The starting design is a 120-residue nanobody directed at a HicA family toxin from a Bradyrhizobium type II toxin-antitoxin system.

Target sequence: MSQIDKLKDSFGDCRGTYRYRDFERLITAMGFAQLRAGKTGGSRRKFMHGMTKSMIFLDEPHDGEMRPAMVRRLQEQLENLGLL

Starting nanobody: QVQLQESGGGLVQPGGSLRLSCTASESILRFNVMGWYRQISGKERELVARITSFGRTKDYSDSVKGRFTITRDNTKNTVYLQMNSLKRGDTAVYYCNAKSYYGNTAEEIWGQGTQVTVSS

Residues are numbered sequentially along each chain, without an antibody numbering scheme. All structures and changes in binding are computed, and no measurement has confirmed them.

The nanobody sits against a largely helical surface. CDR1 meets target Lys8, Asp9, Gly82 and Leu83. CDR2 spans the helices bearing target Lys8 and Glu79, with several hydrogen bonds to the latter. CDR3 reaches target Ile4, Ala29, Leu83 and the loop around Met51. Each round makes one replacement in the best design so far and is judged against it.

## Round 1: Thr52

The predicted effect of p.Thr52Asn is strongly negative. This CDR2 threonine rests against target Glu79 and hydrogen-bonds to it, whereas the asparagine variant cannot be placed reliably. Asparagine is also polar, but its longer side chain may not fit. Thr52 stays.

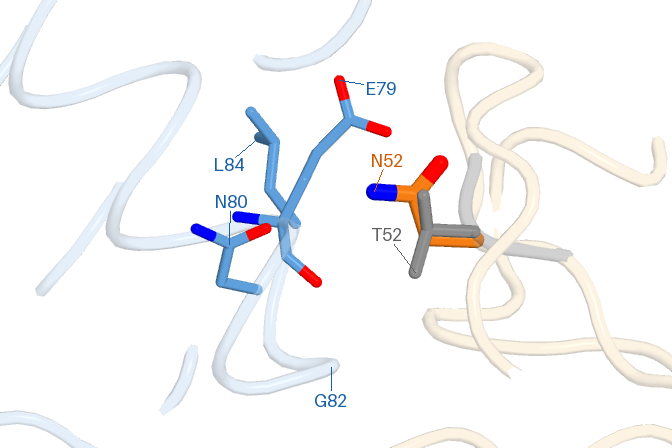
p.Thr52Asn overlaid on the earlier pose near target Glu79, Asn80, Gly82 and Leu84, with the old side chain gray, the new one orange and target residues blue. The close-ups each come from a single predicted structure, whose polar contacts are dashed; only those that persist from model to model count as bonds in the text.

## Round 2: Thr57

With p.Thr57Met, also in CDR2, the predicted effect is strongly positive. Threonine hydrogen-bonds to target Asn80, while the flexible, nonpolar methionine only grazes target Glu79 and Asn80. These contacts do not explain the gain. Met57 is carried forward.

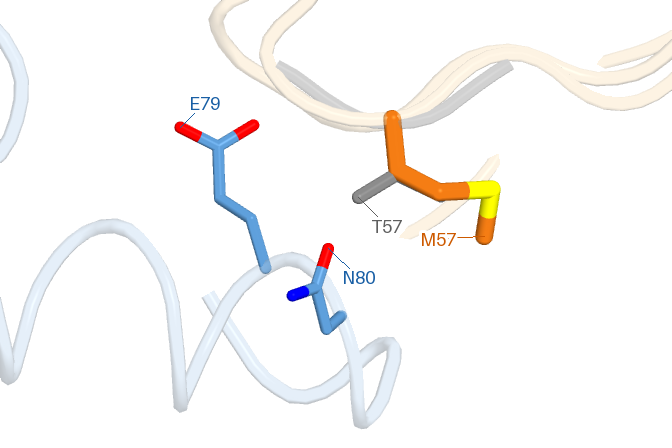
p.Thr57Met beside target Glu79 and Asn80.

## Round 3: Arg56

For p.Arg56Val, the predicted effect is large and negative. This CDR2 arginine lies along target Gln75, Glu76 and Glu79, forms a salt bridge with Glu79, and hydrogen-bonds to Gln75 and the Gly12 backbone. Valine yields no dependable complex, probably because it lacks both reach and charge. Arg56 stays.

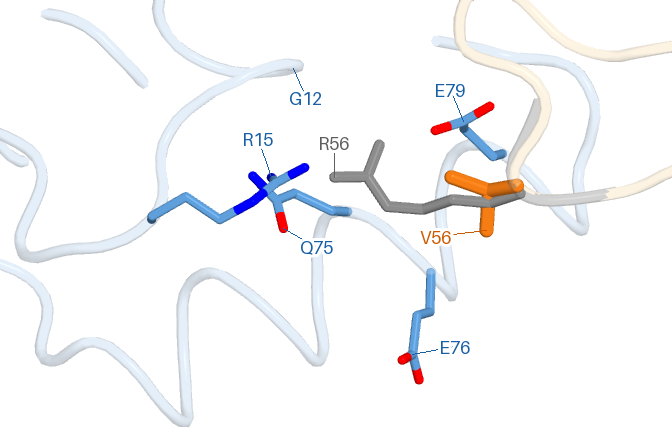
p.Arg56Val overlaid on the earlier pose, with target Gly12, Arg15, Gln75, Glu76 and Glu79.

## Round 4: Gly55

The replacement p.Gly55Gln has a positive predicted effect. Both residues bond to target Glu79 through the CDR2 backbone, and binder Phe31 loses its backbone hydrogen bond to target Lys8. The contacts offer no reason for the improvement, though glutamine might make the loop less flexible. Gln55 is adopted.

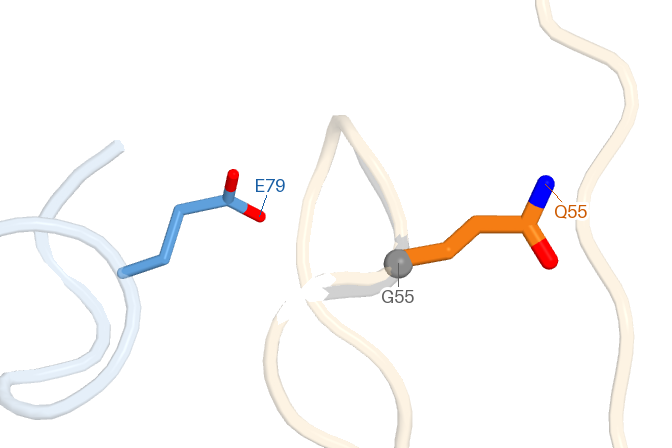
p.Gly55Gln next to target Glu79.

## Round 5: Asn32

In CDR1, p.Asn32Ile has a strongly negative predicted effect. Asparagine touches target Leu83 and hydrogen-bonds to its backbone, but the isoleucine variant has no trustworthy placement. Despite the neighboring leucines, this spot seems to need a polar partner for the target's main chain. Asn32 is retained.

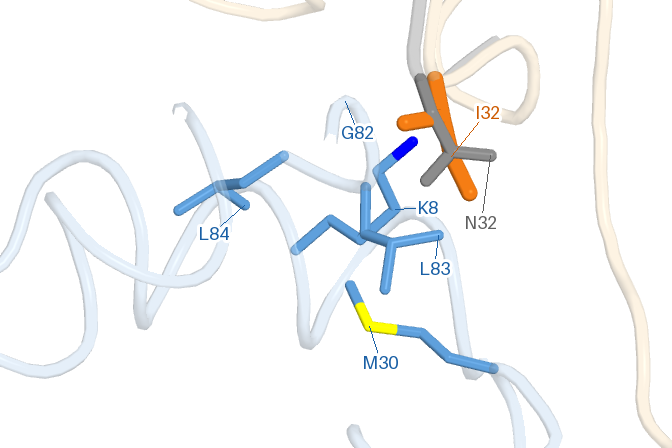
p.Asn32Ile among target Lys8, Met30, Gly82, Leu83 and Leu84.

## Round 6: Thr52

The predicted effect of p.Thr52Val is sharply negative. Valine nearly matches threonine in shape but lacks the hydroxyl for hydrogen bonding to target Glu79, and no reliable complex emerges. Nonpolar bulk beside that carboxylate is probably costly. The design keeps Thr52.

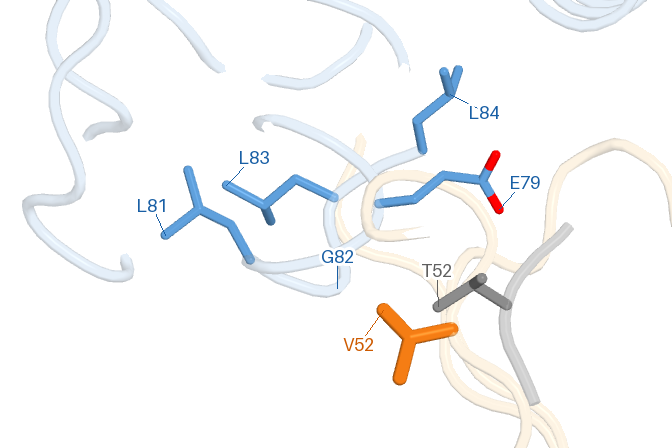
p.Thr52Val overlaid on the earlier pose, with target Glu79, Leu81, Gly82, Leu83 and Leu84.

## Round 7: Phe54

A large negative effect is predicted for p.Phe54His. This CDR2 phenylalanine nestles among target Lys8, Asp9, Gly12, Asp13, Glu79 and Leu84. With histidine, the binding position becomes uncertain. A smaller, more polar ring may cover Gly12 and the hydrocarbon parts of its neighbors less well. Phe54 stays.

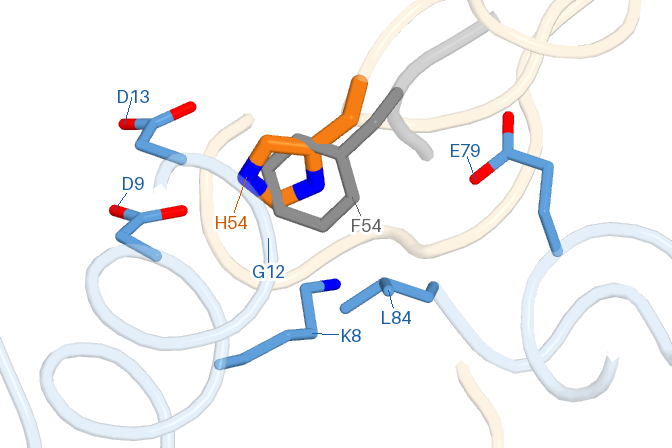
p.Phe54His amid target Lys8, Asp9, Gly12, Asp13, Glu79 and Leu84.

## Round 8: Met57

For p.Met57Leu, the predicted effect is negative. Both side chains only brush target Glu79 and Asn80. Elsewhere, binder Phe31 regains its bond to target Lys8, but binder Tyr101 loses contact with target Met51 and binder Tyr102 its hydrogen bond to target Asp5. The branched leucine may shift how the nanobody sits. Met57 remains.

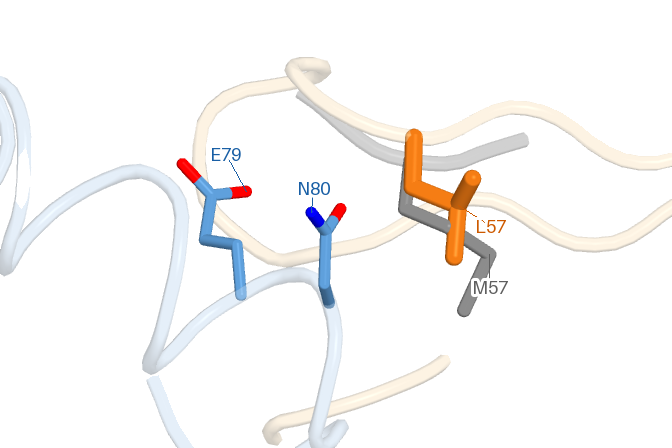
p.Met57Leu beside target Glu79 and Asn80.

## Round 9: Asn104

In CDR3, p.Asn104Met has a strongly negative predicted effect. Asparagine hardly meets target Met51, whereas methionine lies against both Gly50 and Met51, and binder Gly103 gains a backbone bond with target Met30. However, binder Tyr101 leaves target His49 and Thr52, so the new contacts may come at the expense of better ones. Asn104 is kept.

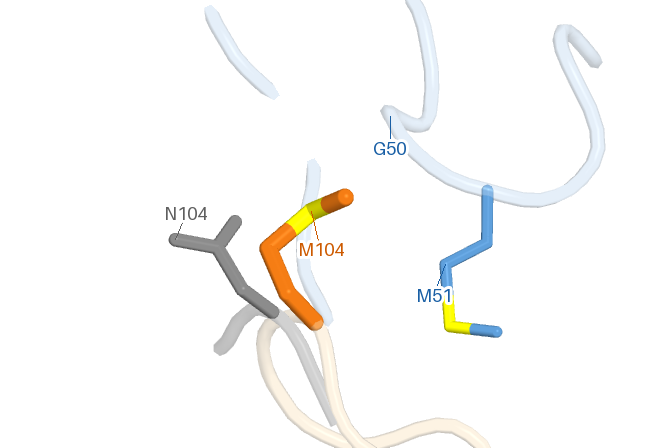
p.Asn104Met by target Gly50 and Met51.

## Round 10: Arg56

The replacement p.Arg56Asn brings a large negative predicted effect. The arginine's links to target Gly12, Gln75 and Glu79 give way to a complex too uncertain to interpret. Asparagine can donate hydrogen bonds but, like valine, is short and neutral, which suggests that length, charge or both matter. Arg56 stays.

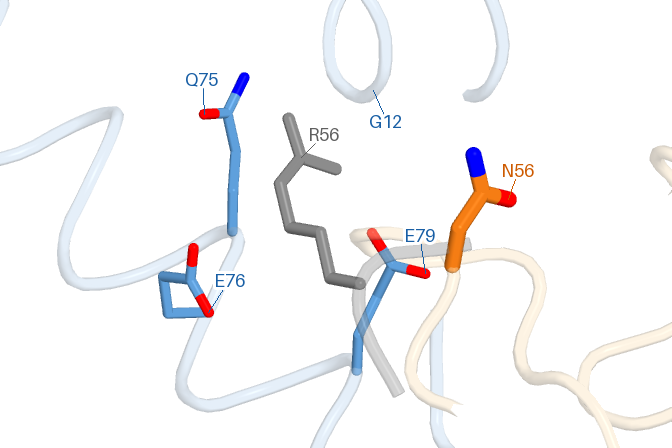
p.Arg56Asn overlaid on the earlier pose, with target Gly12, Gln75, Glu76 and Glu79.

## Round 11: Thr52

With p.Thr52Gly, the predicted effect is positive. Glycine gives up the hydrogen bond to target Glu79, and binder Phe54 no longer leans on that residue. In exchange, binder Met57 gains a backbone bond to target Glu79, binder Asn32 reaches target Leu84, and binder Phe31 bonds to target Lys8 again. Removing the side chain may let the loops settle more closely. Gly52 is carried forward.

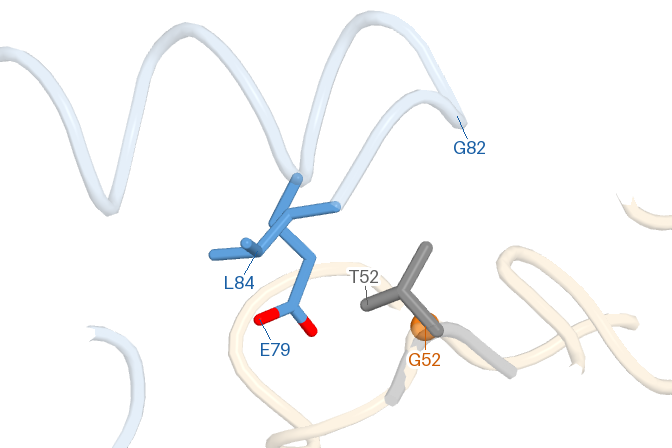
p.Thr52Gly near target Glu79, Gly82 and Leu84.

## Round 12: Gly52

The predicted effect of p.Gly52Asn is strongly negative. Glycine just skims target Glu79, while asparagine again leaves the placement unresolved. The variants together suggest a cramped site, where threonine's hydrogen bond offsets its bulk but no side chain at all serves better. Gly52 remains.

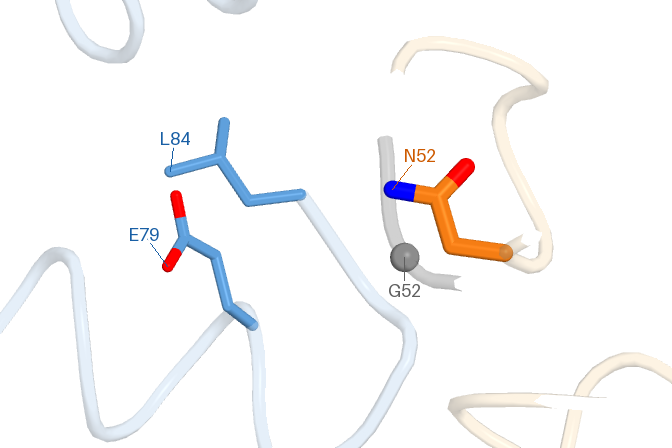
p.Gly52Asn near target Glu79 and Leu84.

## Round 13: Phe54

For p.Phe54Tyr, the prediction is a large negative effect. Phenylalanine fits among target Lys8, Asp9, Gly12, Asp13 and Leu84, yet one added hydroxyl leaves no credible complex. Taken with histidine, this suggests a snug site that disfavors polar ring groups. Phe54 is retained.

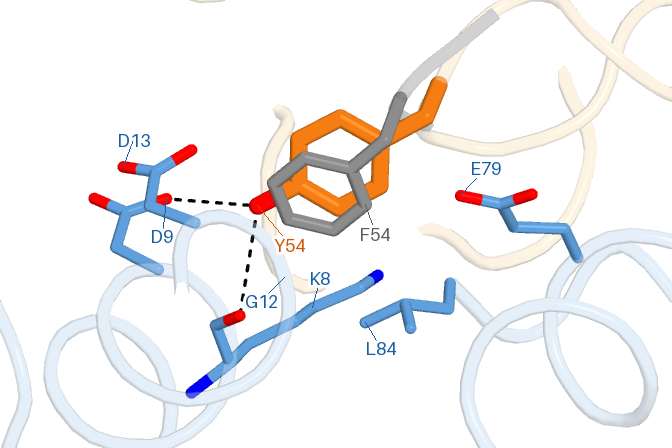
p.Phe54Tyr amid target Lys8, Asp9, Gly12, Asp13, Glu79 and Leu84.

## Round 14: Met57

The reversion p.Met57Thr has a strongly negative predicted effect. Methionine now rests against target Glu79 and Asn80, with a backbone bond to Glu79. Threonine gives no reliable placement, although it had one in the starting design, so the loop with Gly52 and Gln55 may depend more on methionine. Met57 stays.

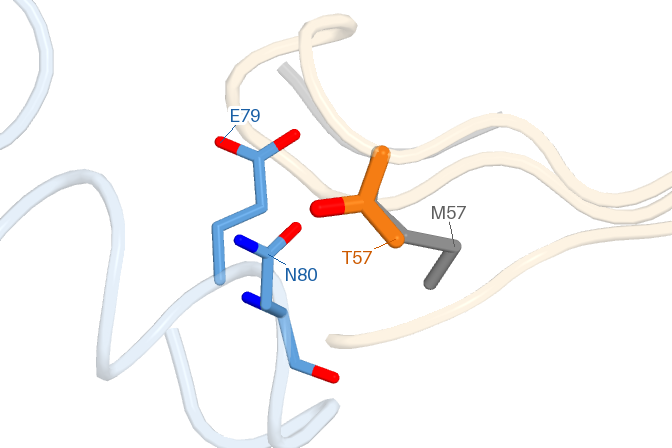
p.Met57Thr overlaid on the earlier pose, with target Glu79 and Asn80.

## Round 15: Leu29

In CDR1, p.Leu29Ala has a negative predicted effect. Alanine keeps the backbone bond to target Lys8 but loses leucine's contact with target Asp9. Binder Phe54 also loses Asp9, and binder Phe31 its bond to Lys8. Leucine's bulk may help seat both loops, and it is kept.

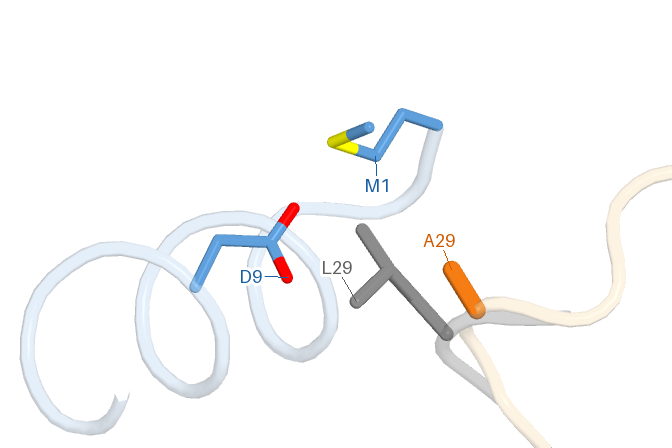
p.Leu29Ala near target Met1 and Asp9.

## Round 16: Leu29

A negative effect is predicted for p.Leu29Gln. Glutamine preserves the contacts with target Lys8 and Asp9, touches target Asp5, and adds hydrogen bonds to Asp9 and the Asp5 backbone. Binder Phe31 again loses its bond to Lys8. The new bonds may merely replace bonds to water. Leu29 stays.

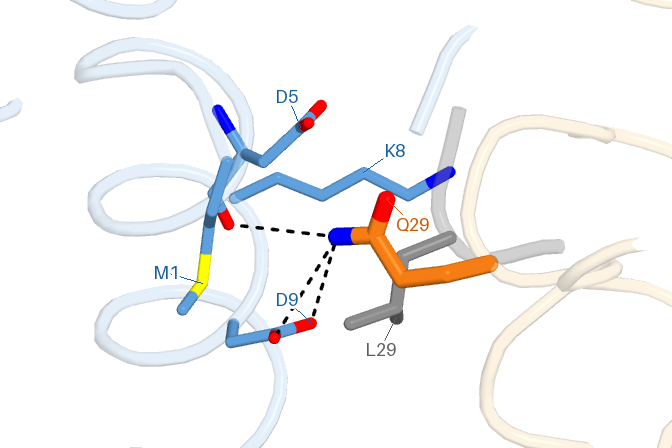
p.Leu29Gln with target Met1, Asp5, Lys8 and Asp9.

## The final design and the target's preferences

The best design overall carries p.Thr52Gly, p.Gly55Gln and p.Thr57Met, all in CDR2. Its interface is modelled with confidence, and its predicted binding is far better than the starting design's.

Final nanobody: QVQLQESGGGLVQPGGSLRLSCTASESILRFNVMGWYRQISGKERELVARIGSFQRMKDYSDSVKGRFTITRDNTKNTVYLQMNSLKRGDTAVYYCNAKSYYGNTAEEIWGQGTQVTVSS

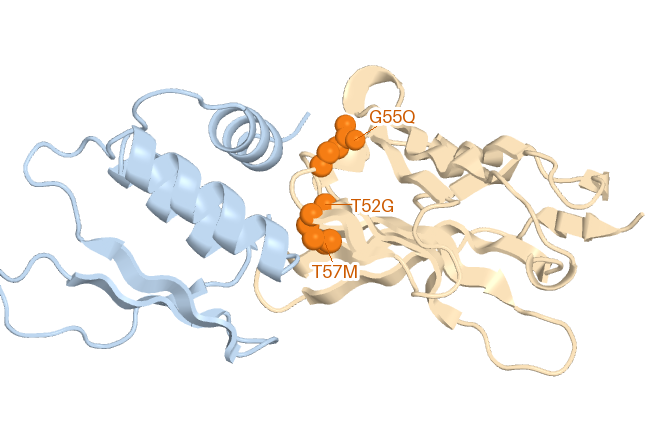
The final complex, with the target pale blue, the binder pale orange and side chains that differ from the start as orange spheres.

The predictions favor a CDR2 whose backbone, from binder Phe54 to Met57, hydrogen-bonds to target Glu79. They favor a nonpolar phenyl ring at binder position 54, a long, positive arginine at 56, and a flexible methionine over leucine or threonine at 57. Glycine does best at 52, and glutamine beats glycine at 55 for reasons that remain unclear.

In CDR1, they favor leucine at 29 against target Asp9, and asparagine at 32 to bond with the backbone of target Leu83 and Leu84. Binder Ser53, Tyr101 and Tyr102 also contribute modelled contacts, but no alternatives are tested there.

The predictions argue against asparagine or valine at binder position 52, polar rings at 54, short neutral residues at 56, isoleucine at 32 and methionine at 104. Added contacts alone are a poor guide, and the better modelled designs preserve the fit of the neighboring loops.